Tuning a minibinder against a DUF4262 domain-containing protein

The surface covered on this target, a DUF4262 domain-containing protein from an Armatimonadota bacterium, consists of an exposed, largely hydrophobic strand, the acidic loop that follows it, and neighbouring helices bearing aspartates and aromatic side chains. The 83-residue binder pairs its fourth strand with the exposed strand and reaches the surroundings with a long loop. Nothing here has been assayed; all structures and effects on binding are computed predictions.

Target sequence: MLPEPTDDYDRIVIENINRYDWHVVIVPEDDEGVGFAYTVGLTYRFAHAEIIIFGLSNEVMHSILNVVGTDIKNGKRFVANTQVGGIVEGYDCAFAPVNQTQHNEYLGYCVWLYKKSGFDVLQCFWTDKAGRFPWEDGFPEPLKAKQPILSRVNAEKRGTL

Starting binder: MTLKLTFKDYSDDDDSNLLVEVYPPRKERMPARKGTIELVIREISDDGDEGPAVTVFVSQKAFDAALASGDRDYFKRLGLKPV

Predicted structure:
Amino acid sequence: MLPEPTDDYDRIVIENINRYDWHVVIVPEDDEGVGFAYTVGLTYRFAHAEIIIFGLSNEVMHSILNVVGTDIKNGKRFVANTQVGGIVEGYDCAFAPVNQTQHNEYLGYCVWLYKKSGFDVLQCFWTDKAGRFPWEDGFPEPLKAKQPILSRVNAEKRGTL
Amino acid sequence: MTLKLTFKDYSDDDDSNLLVEVYPPRKERMPARKGTIELVIREISDDGDEGPAVTVFVSQKAFDAALASGDRDYFKRLGLKPV
């Protein structure tokens, strides 16, 4: 059950979820940090983790979230620590869990919406031109900063997702 | 007080009108970023039909500069058409 909206911002989000199945929040890149976007409502509508993506243009991030959301609506289940095609033409995306300690920093609307029930999040990763992910050898160093890896607990900085 | 802005695009694409709502600052839901404001953006048809809402947290400084200079392309440059 969704919470009572506390103001007009919250009401708009709830109405958008009810009408269009999920809401998208975008935080464009600025001097304070990398750009990112995330879904709000996939858990409520489809019992699926929310999706967060970093480091692309606002339009591309929004488009990817809508492709993933539509696939979920049509019955697809994305699983942590997997790579899948069919989201970005010519390239795979990878999905990894987001550590719960990251929720307040990045996912404020989800923290509010699911305060009583909780939620999970998958981070969607994109590749460089050679199809490499940020954890792979040869991934361009300037691009690594665009995709912080939120699956890592403080003790684990390397290896798999 | 809510500020509502409508931006009309006269290109070949008639679905380019944007309704931008700017709400008073609040501490909840905010990303860990200084100097942001919360916008709600929708496409709106000439008949007044509204598309899906998107929440966008933008730089207050960049937003104020765009308004002061009359930069009507600022919201298009944000790339927020969810097609």

Each mutant is built on the current lead and compared with it, beginning with the starting binder. Substitutions always refer to the binder.

For Y23P+R29Q+P31Q+R42E, the predicted binding outlook is negative. Binder Arg29 forms a salt bridge with target Asp10 and lies against Gly108, Tyr109 and Trp112, whereas glutamine only grazes Trp112. Proline at position 23 keeps target Tyr9 but releases Asp8 and Ile12, and the new residues at 31 and 42 make no lasting contact. Any of these losses could contribute.

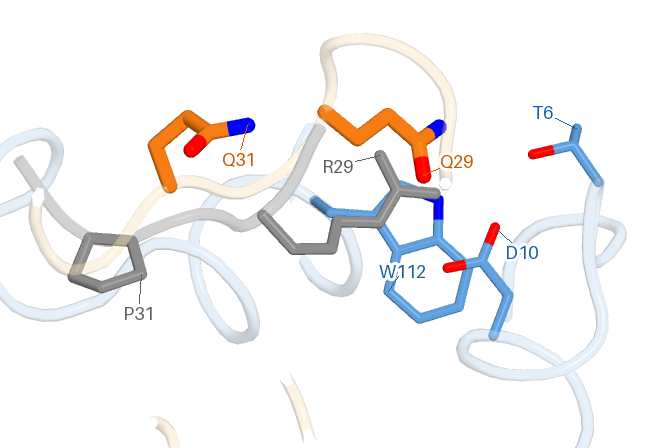
R29Q+P31Q near target Thr6, Asp10 and Trp112, with the old binder overlaid on the new pose, old side chains gray, new ones orange and target residues blue. Only one of the repeated predictions is pictured each time, with dashes for its possible hydrogen bonds; the text follows the consensus of the predictions, so the two can differ.

On a quick pass, Y23W+P24G+R33Q+P82E seems to hurt predicted binding. Binder Arg33 pairs with Asp30 in the target's acidic loop and hydrogen-bonds to the backbone of Pro28, Gly33 and Val34. Glutamine merely rests against target Val27. Binder positions 23 and 82 also lose target Ile12 and His62, respectively, so the cause is not isolated.

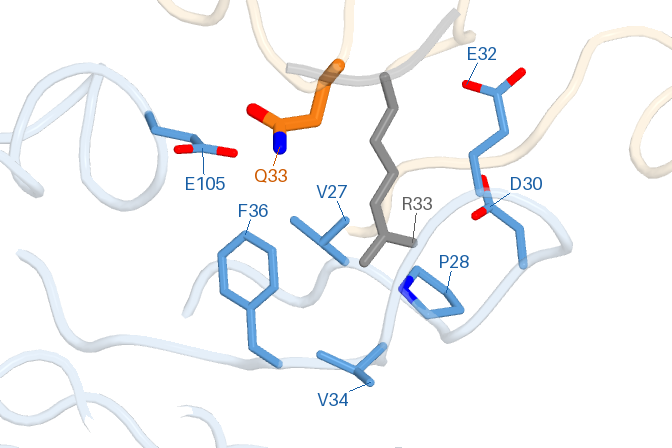
R33Q beside target Val27, Pro28, Asp30 and Val34.

With E50D+F57L+L78Q, predicted affinity is diminished versus the current lead. Binder Asp50 trades a backbone hydrogen bond with target Tyr20 for a salt bridge to Arg19, while binder Gln78 stays peripheral. Leucine at 57 keeps phenylalanine's partners, target Val25, Ile26, Val27 and Tyr109. It may fill that space less fully, but the contacts give no clear explanation.

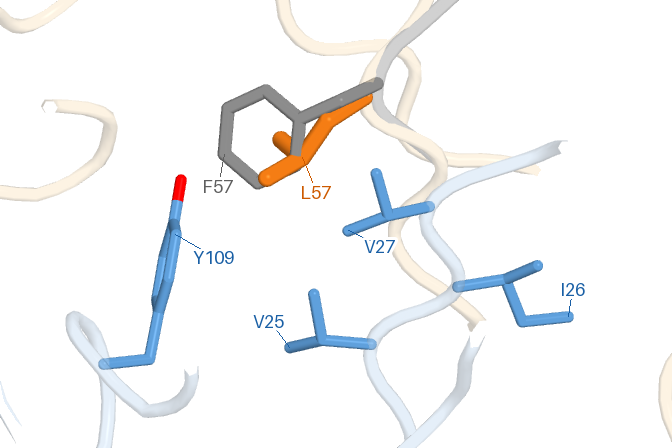
F57L among target Val25, Ile26, Val27 and Tyr109.

Once R26E+A53E+L78I is introduced, the binder is predicted to become much weaker. Binder Arg26 forms salt bridges with target Asp7 and Asp10 and also touches Tyr9 and Tyr109. Glutamate loses all of this, plausibly because the aspartates repel it. Binder Glu53 still touches target Asn16 but lacks alanine's backbone hydrogen bond to it, and Ile78 remains at the binder's margin.

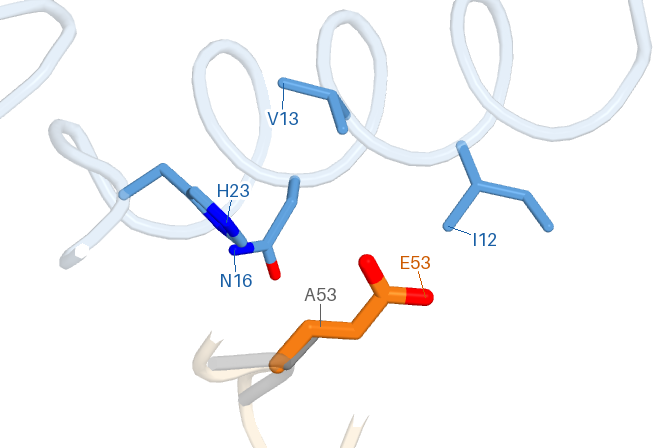
A53E near target Ile12, Val13, Asn16 and His23.

R33Q+L78I makes the design bind the target worse in the model. Glutamine at 33 again gives up arginine's hold on the acidic loop, this time just brushing target Glu32. Binder position 78 makes only glancing contact as either leucine or isoleucine, so the lost arginine is the likelier cause. The starting binder remains the current lead.

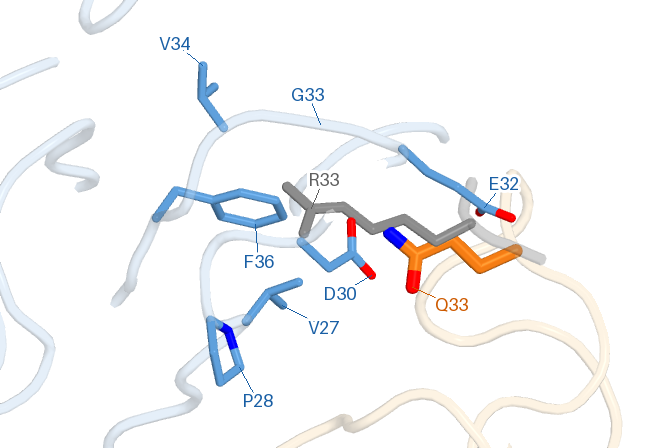
R33Q at the target loop containing Pro28, Asp30, Glu32 and Gly33.

For S11W+S59K, the predicted binding outlook is positive. Neither binder serine has a stable target contact. Lysine at 59 lies along target Asp30 and forms salt bridges with Asp31 and Glu32, while tryptophan at 11 finds no steady partner in this structure. A long, positive side chain reaching the acidic loop probably explains the gain, though it is not tested alone. Both substitutions enter the current lead.

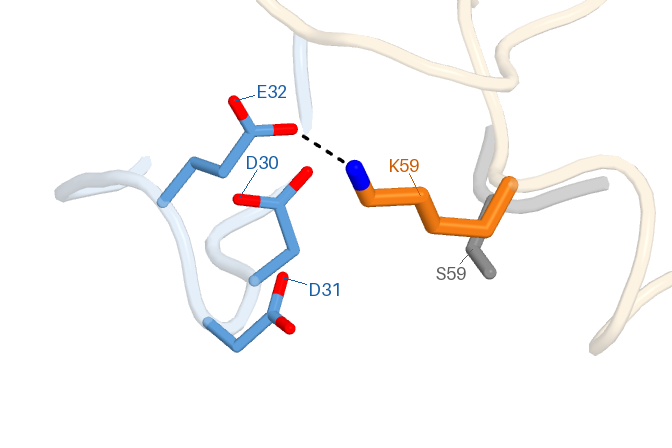
S59K beside target Asp30, Asp31 and Glu32.

At a glance, E38Q+A53E+V56L seems to hurt predicted binding badly. Binder Gln38 keeps a hydrogen bond to target Tyr109 but no longer nestles against it or Tyr9. Leucine at 56 holds target Ile26 and loses Pro28. Glutamate at 53 keeps its backbone bond to target Asn16 this time, so losing that bond cannot explain both mutants carrying A53E.

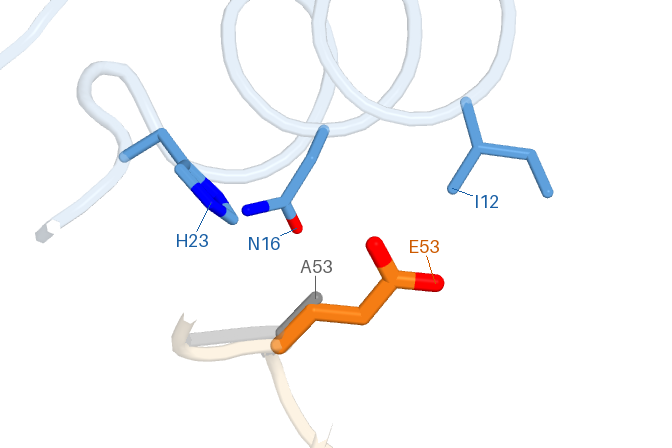
A53E with target Ile12, Asn16 and His23.

With P25M+R26N+V56Y+L78S, computed affinity falls far below that of the current lead. Asparagine at 26 loses the salt bridges to target Asp7 and Asp10, suggesting that removing arginine may be costly even without reversing the charge. However, binder Tyr56 also exchanges target Pro28 for Asn58, and serine at 78 drops a backbone hydrogen bond to that same asparagine. Binder position 25 stays out of contact.

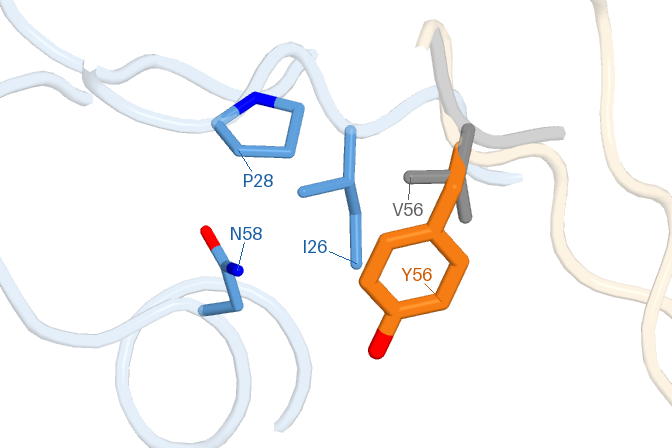
V56Y near target Ile26, Pro28 and Asn58.

Once P24F+R33Y+A53L is in place, the modelled binder becomes far weaker. Tyrosine at 33 leans on target Val27 and Glu32, but the uncharged ring replaces neither arginine's salt bridge nor its bonds to the loop backbone. Binder Phe24 loses a backbone hydrogen bond to target Tyr9. Leucine at 53 adds contact with target Ile12, a reminder that extra contact need not mean a better mutant.

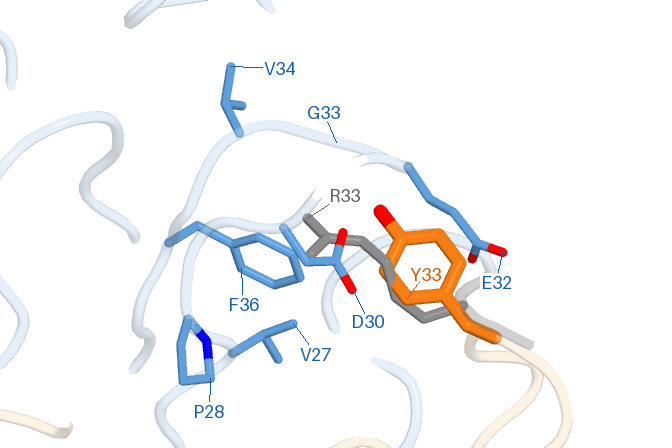
R33Y beside target Val27, Asp30, Glu32 and Val34.

T2S+R42Q+V54T is predicted to make the design bind the target better. Threonine at 54 keeps valine's contacts with target Ile26 and His62 and adds Val24. It has valine's branched shape with a hydroxyl, which may suit a site bordered by histidine. Binder Ser2 and Gln42 have no lasting target contact, but elsewhere binder Trp11 now meets target Glu59. The credit cannot be divided, and all three substitutions are carried forward.

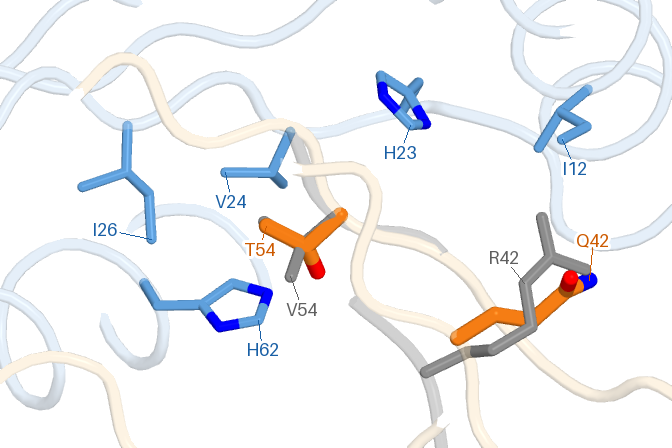
V54T+R42Q with target Ile12, Val24, Ile26 and His62.

For P31A+K59Q, the computed binding outlook is strongly negative. Glutamine at 59 hydrogen-bonds to target Asp30 but cannot keep lysine's salt bridge to Glu32, which fits the idea that this loop favors positive charge. Alanine at 31 also shifts from proline's partners, target Asn104 and Glu105, to Phe36, so a rearranged binder loop may share the blame.

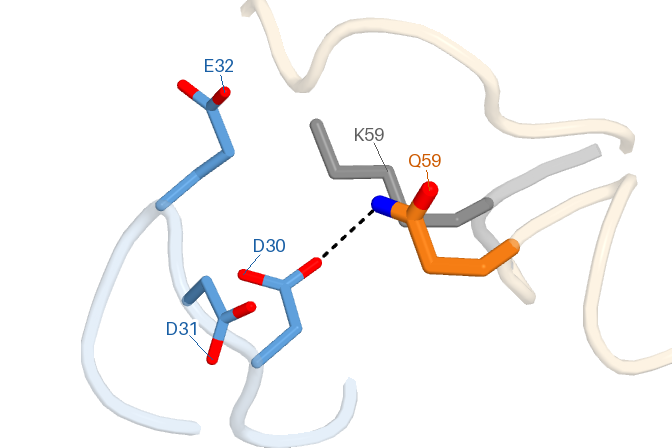
K59Q beside target Asp30, Asp31 and Glu32.

On a quick pass, T6R+P52N seems binding-neutral in the prediction. Asparagine at 52 preserves proline's contact with target Tyr20 and adds a hydrogen bond to Asn16, while binder position 6 stays off the interface. An exposed hydrogen bond often earns little because it replaces one to water, which may apply here. The current lead is unchanged.

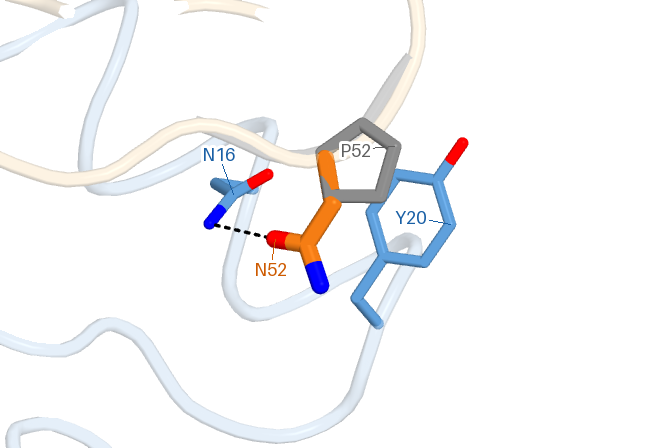
P52N near target Asn16 and Tyr20.

With W11M+R26Y+R29E, expected affinity is greatly diminished versus the current lead. Binder Tyr26 still touches target Tyr9 and Tyr109, but binder Glu29 disengages, leaving neither position paired with the target's Asp7 or Asp10. Methionine at 11 also gives up tryptophan's contacts with target Asn58, Glu59 and His62. Lost charge pairing and lost packing probably both matter.

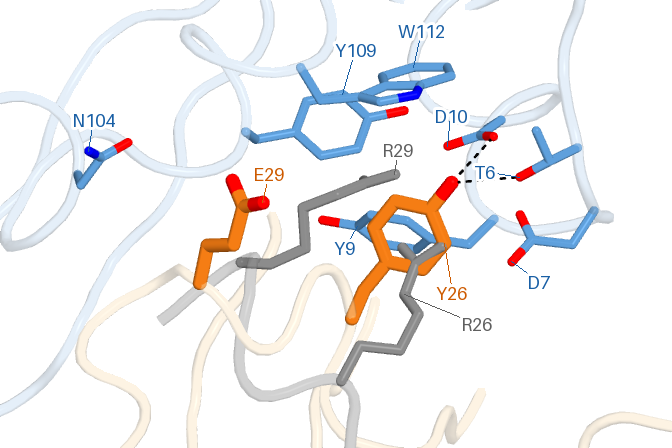
R26Y+R29E among target Asp7, Tyr9, Asp10, Tyr109 and Trp112.

Once T6R+D9S+T36Q+E38I is introduced, the design becomes a tighter binder in the model. Isoleucine at 38 keeps target Tyr9 and gives up glutamate's contacts with Tyr109. Binder Gln36 skims target Val27 and Asp30, binder Arg6 and Ser9 make no stable contact, and binder Arg26 and Arg29 gain hydrogen bonds to target Thr6. The benefit may come partly from that adjustment of the loop, but no single substitution can claim it. All four join the current lead.

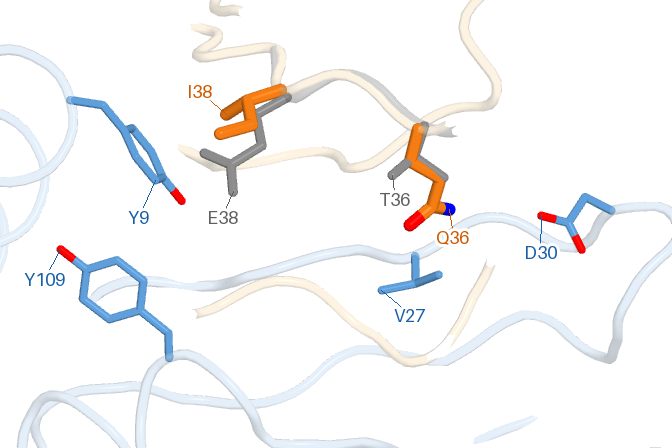
E38I+T36Q with target Tyr9, Val27, Asp30 and Tyr109.

S2A+Y23V+E28R+I38E is expected to make the design bind much as before. Glutamate restored at 38 regains its hydrogen bond to target Tyr109, while valine at 23 keeps target Tyr9 but loses Asp8 and Ile12. Binder Arg28 sits near the like charge of target Lys115, and binder Ala2 makes no contact. Gains and losses may cancel, or these positions may simply be tolerant. The mutant is not kept.

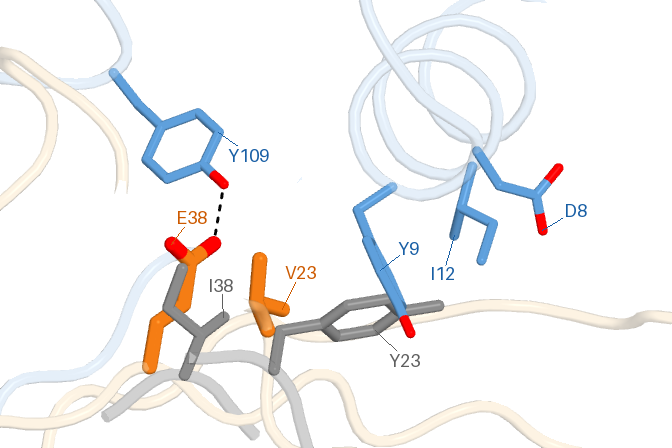
Y23V+I38E near target Asp8, Tyr9, Ile12 and Tyr109.

For R29W+E50L, the predicted binding outlook is neutral. Tryptophan at 29 loses arginine's polar bonds, including the salt bridge to target Asp10, but spreads over Tyr9, Gly108, Tyr109 and Trp112. Aromatic packing may compensate in a way that glutamine and glutamate cannot. Binder Leu50 keeps the backbone hydrogen bond to target Arg19. The current lead stays as it is.

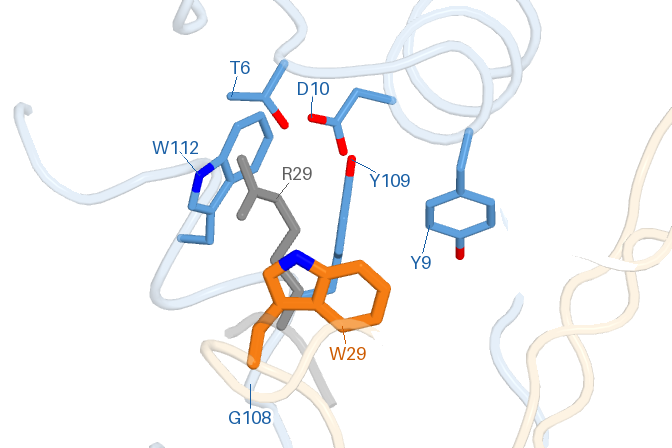
R29W among target Tyr9, Asp10, Gly108, Tyr109 and Trp112.

At a glance, R33K+T54E seems to hurt modelled binding severely. Lysine at 33 keeps the salt bridge to target Asp30 but loses the surrounding packing and the bonds to the backbone of Pro28 and Val34. This suggests that arginine's broad, hydrogen-bonding guanidinium group matters beyond its charge. Glutamate at 54 may also contribute, since it keeps target His62 but leaves Val24 and Ile26, and binder Trp11 loses much of its packing.

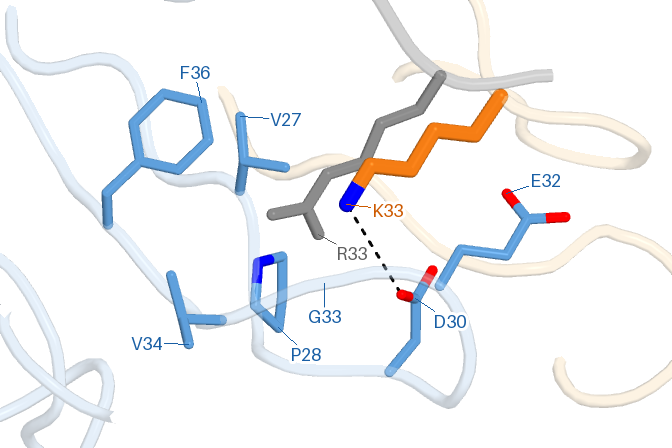
R33K beside target Val27, Pro28, Asp30 and Val34.

The best design overall carries T2S+T6R+D9S+S11W+T36Q+E38I+R42Q+V54T+S59K. It is predicted to bind far better than the starting binder, and its interface is modelled with confidence.

Final binder: MSLKLRFKSYWDDDDSNLLVEVYPPRKERMPARKGQIILVIQEISDDGDEGPATTVFVKQKAFDAALASGDRDYFKRLGLKPV

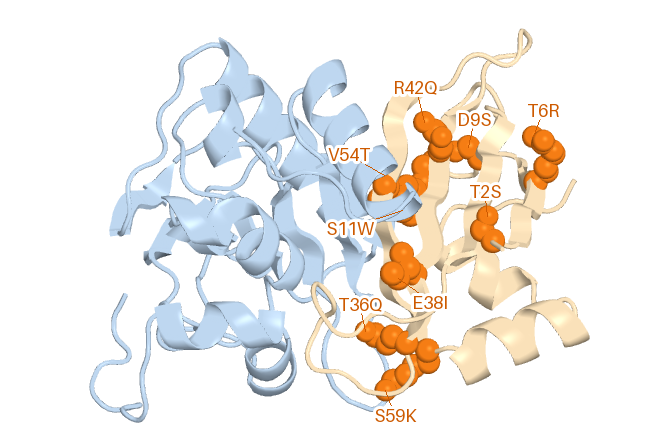
The whole final complex, with the target pale blue, the binder pale orange and side chains that differ from the start as orange spheres.

The predictions favor a binder that pairs its fourth strand with target Val24 and Ile26 through the backbone of binder Thr55 and Phe57. Along that strand they favor compact residues (alanine at 53, threonine at 54 and valine at 56) and an aromatic ring at 57. Every mutant with a larger side chain at 53, 54 or 56 fares much worse, although each carries other substitutions too.

Around the strand, the predictions favor positive charge facing both acidic patches: binder Arg26 toward target Asp7 and Asp10, and binder Arg33 and Lys59 toward the target loop from Asp30 to Glu32. Binder position 33 appears to need arginine specifically, whereas 29 seems to accept either arginine or a large aromatic side chain. Binder Trp11 adds packing near target His62, and binder Tyr23 and Ile38 cover target Tyr9, though those two look more negotiable. The changes to avoid are neutralizing or reversing the charges at binder positions 26, 33 and 59, placing glutamine or glutamate at 29, and crowding the paired strand.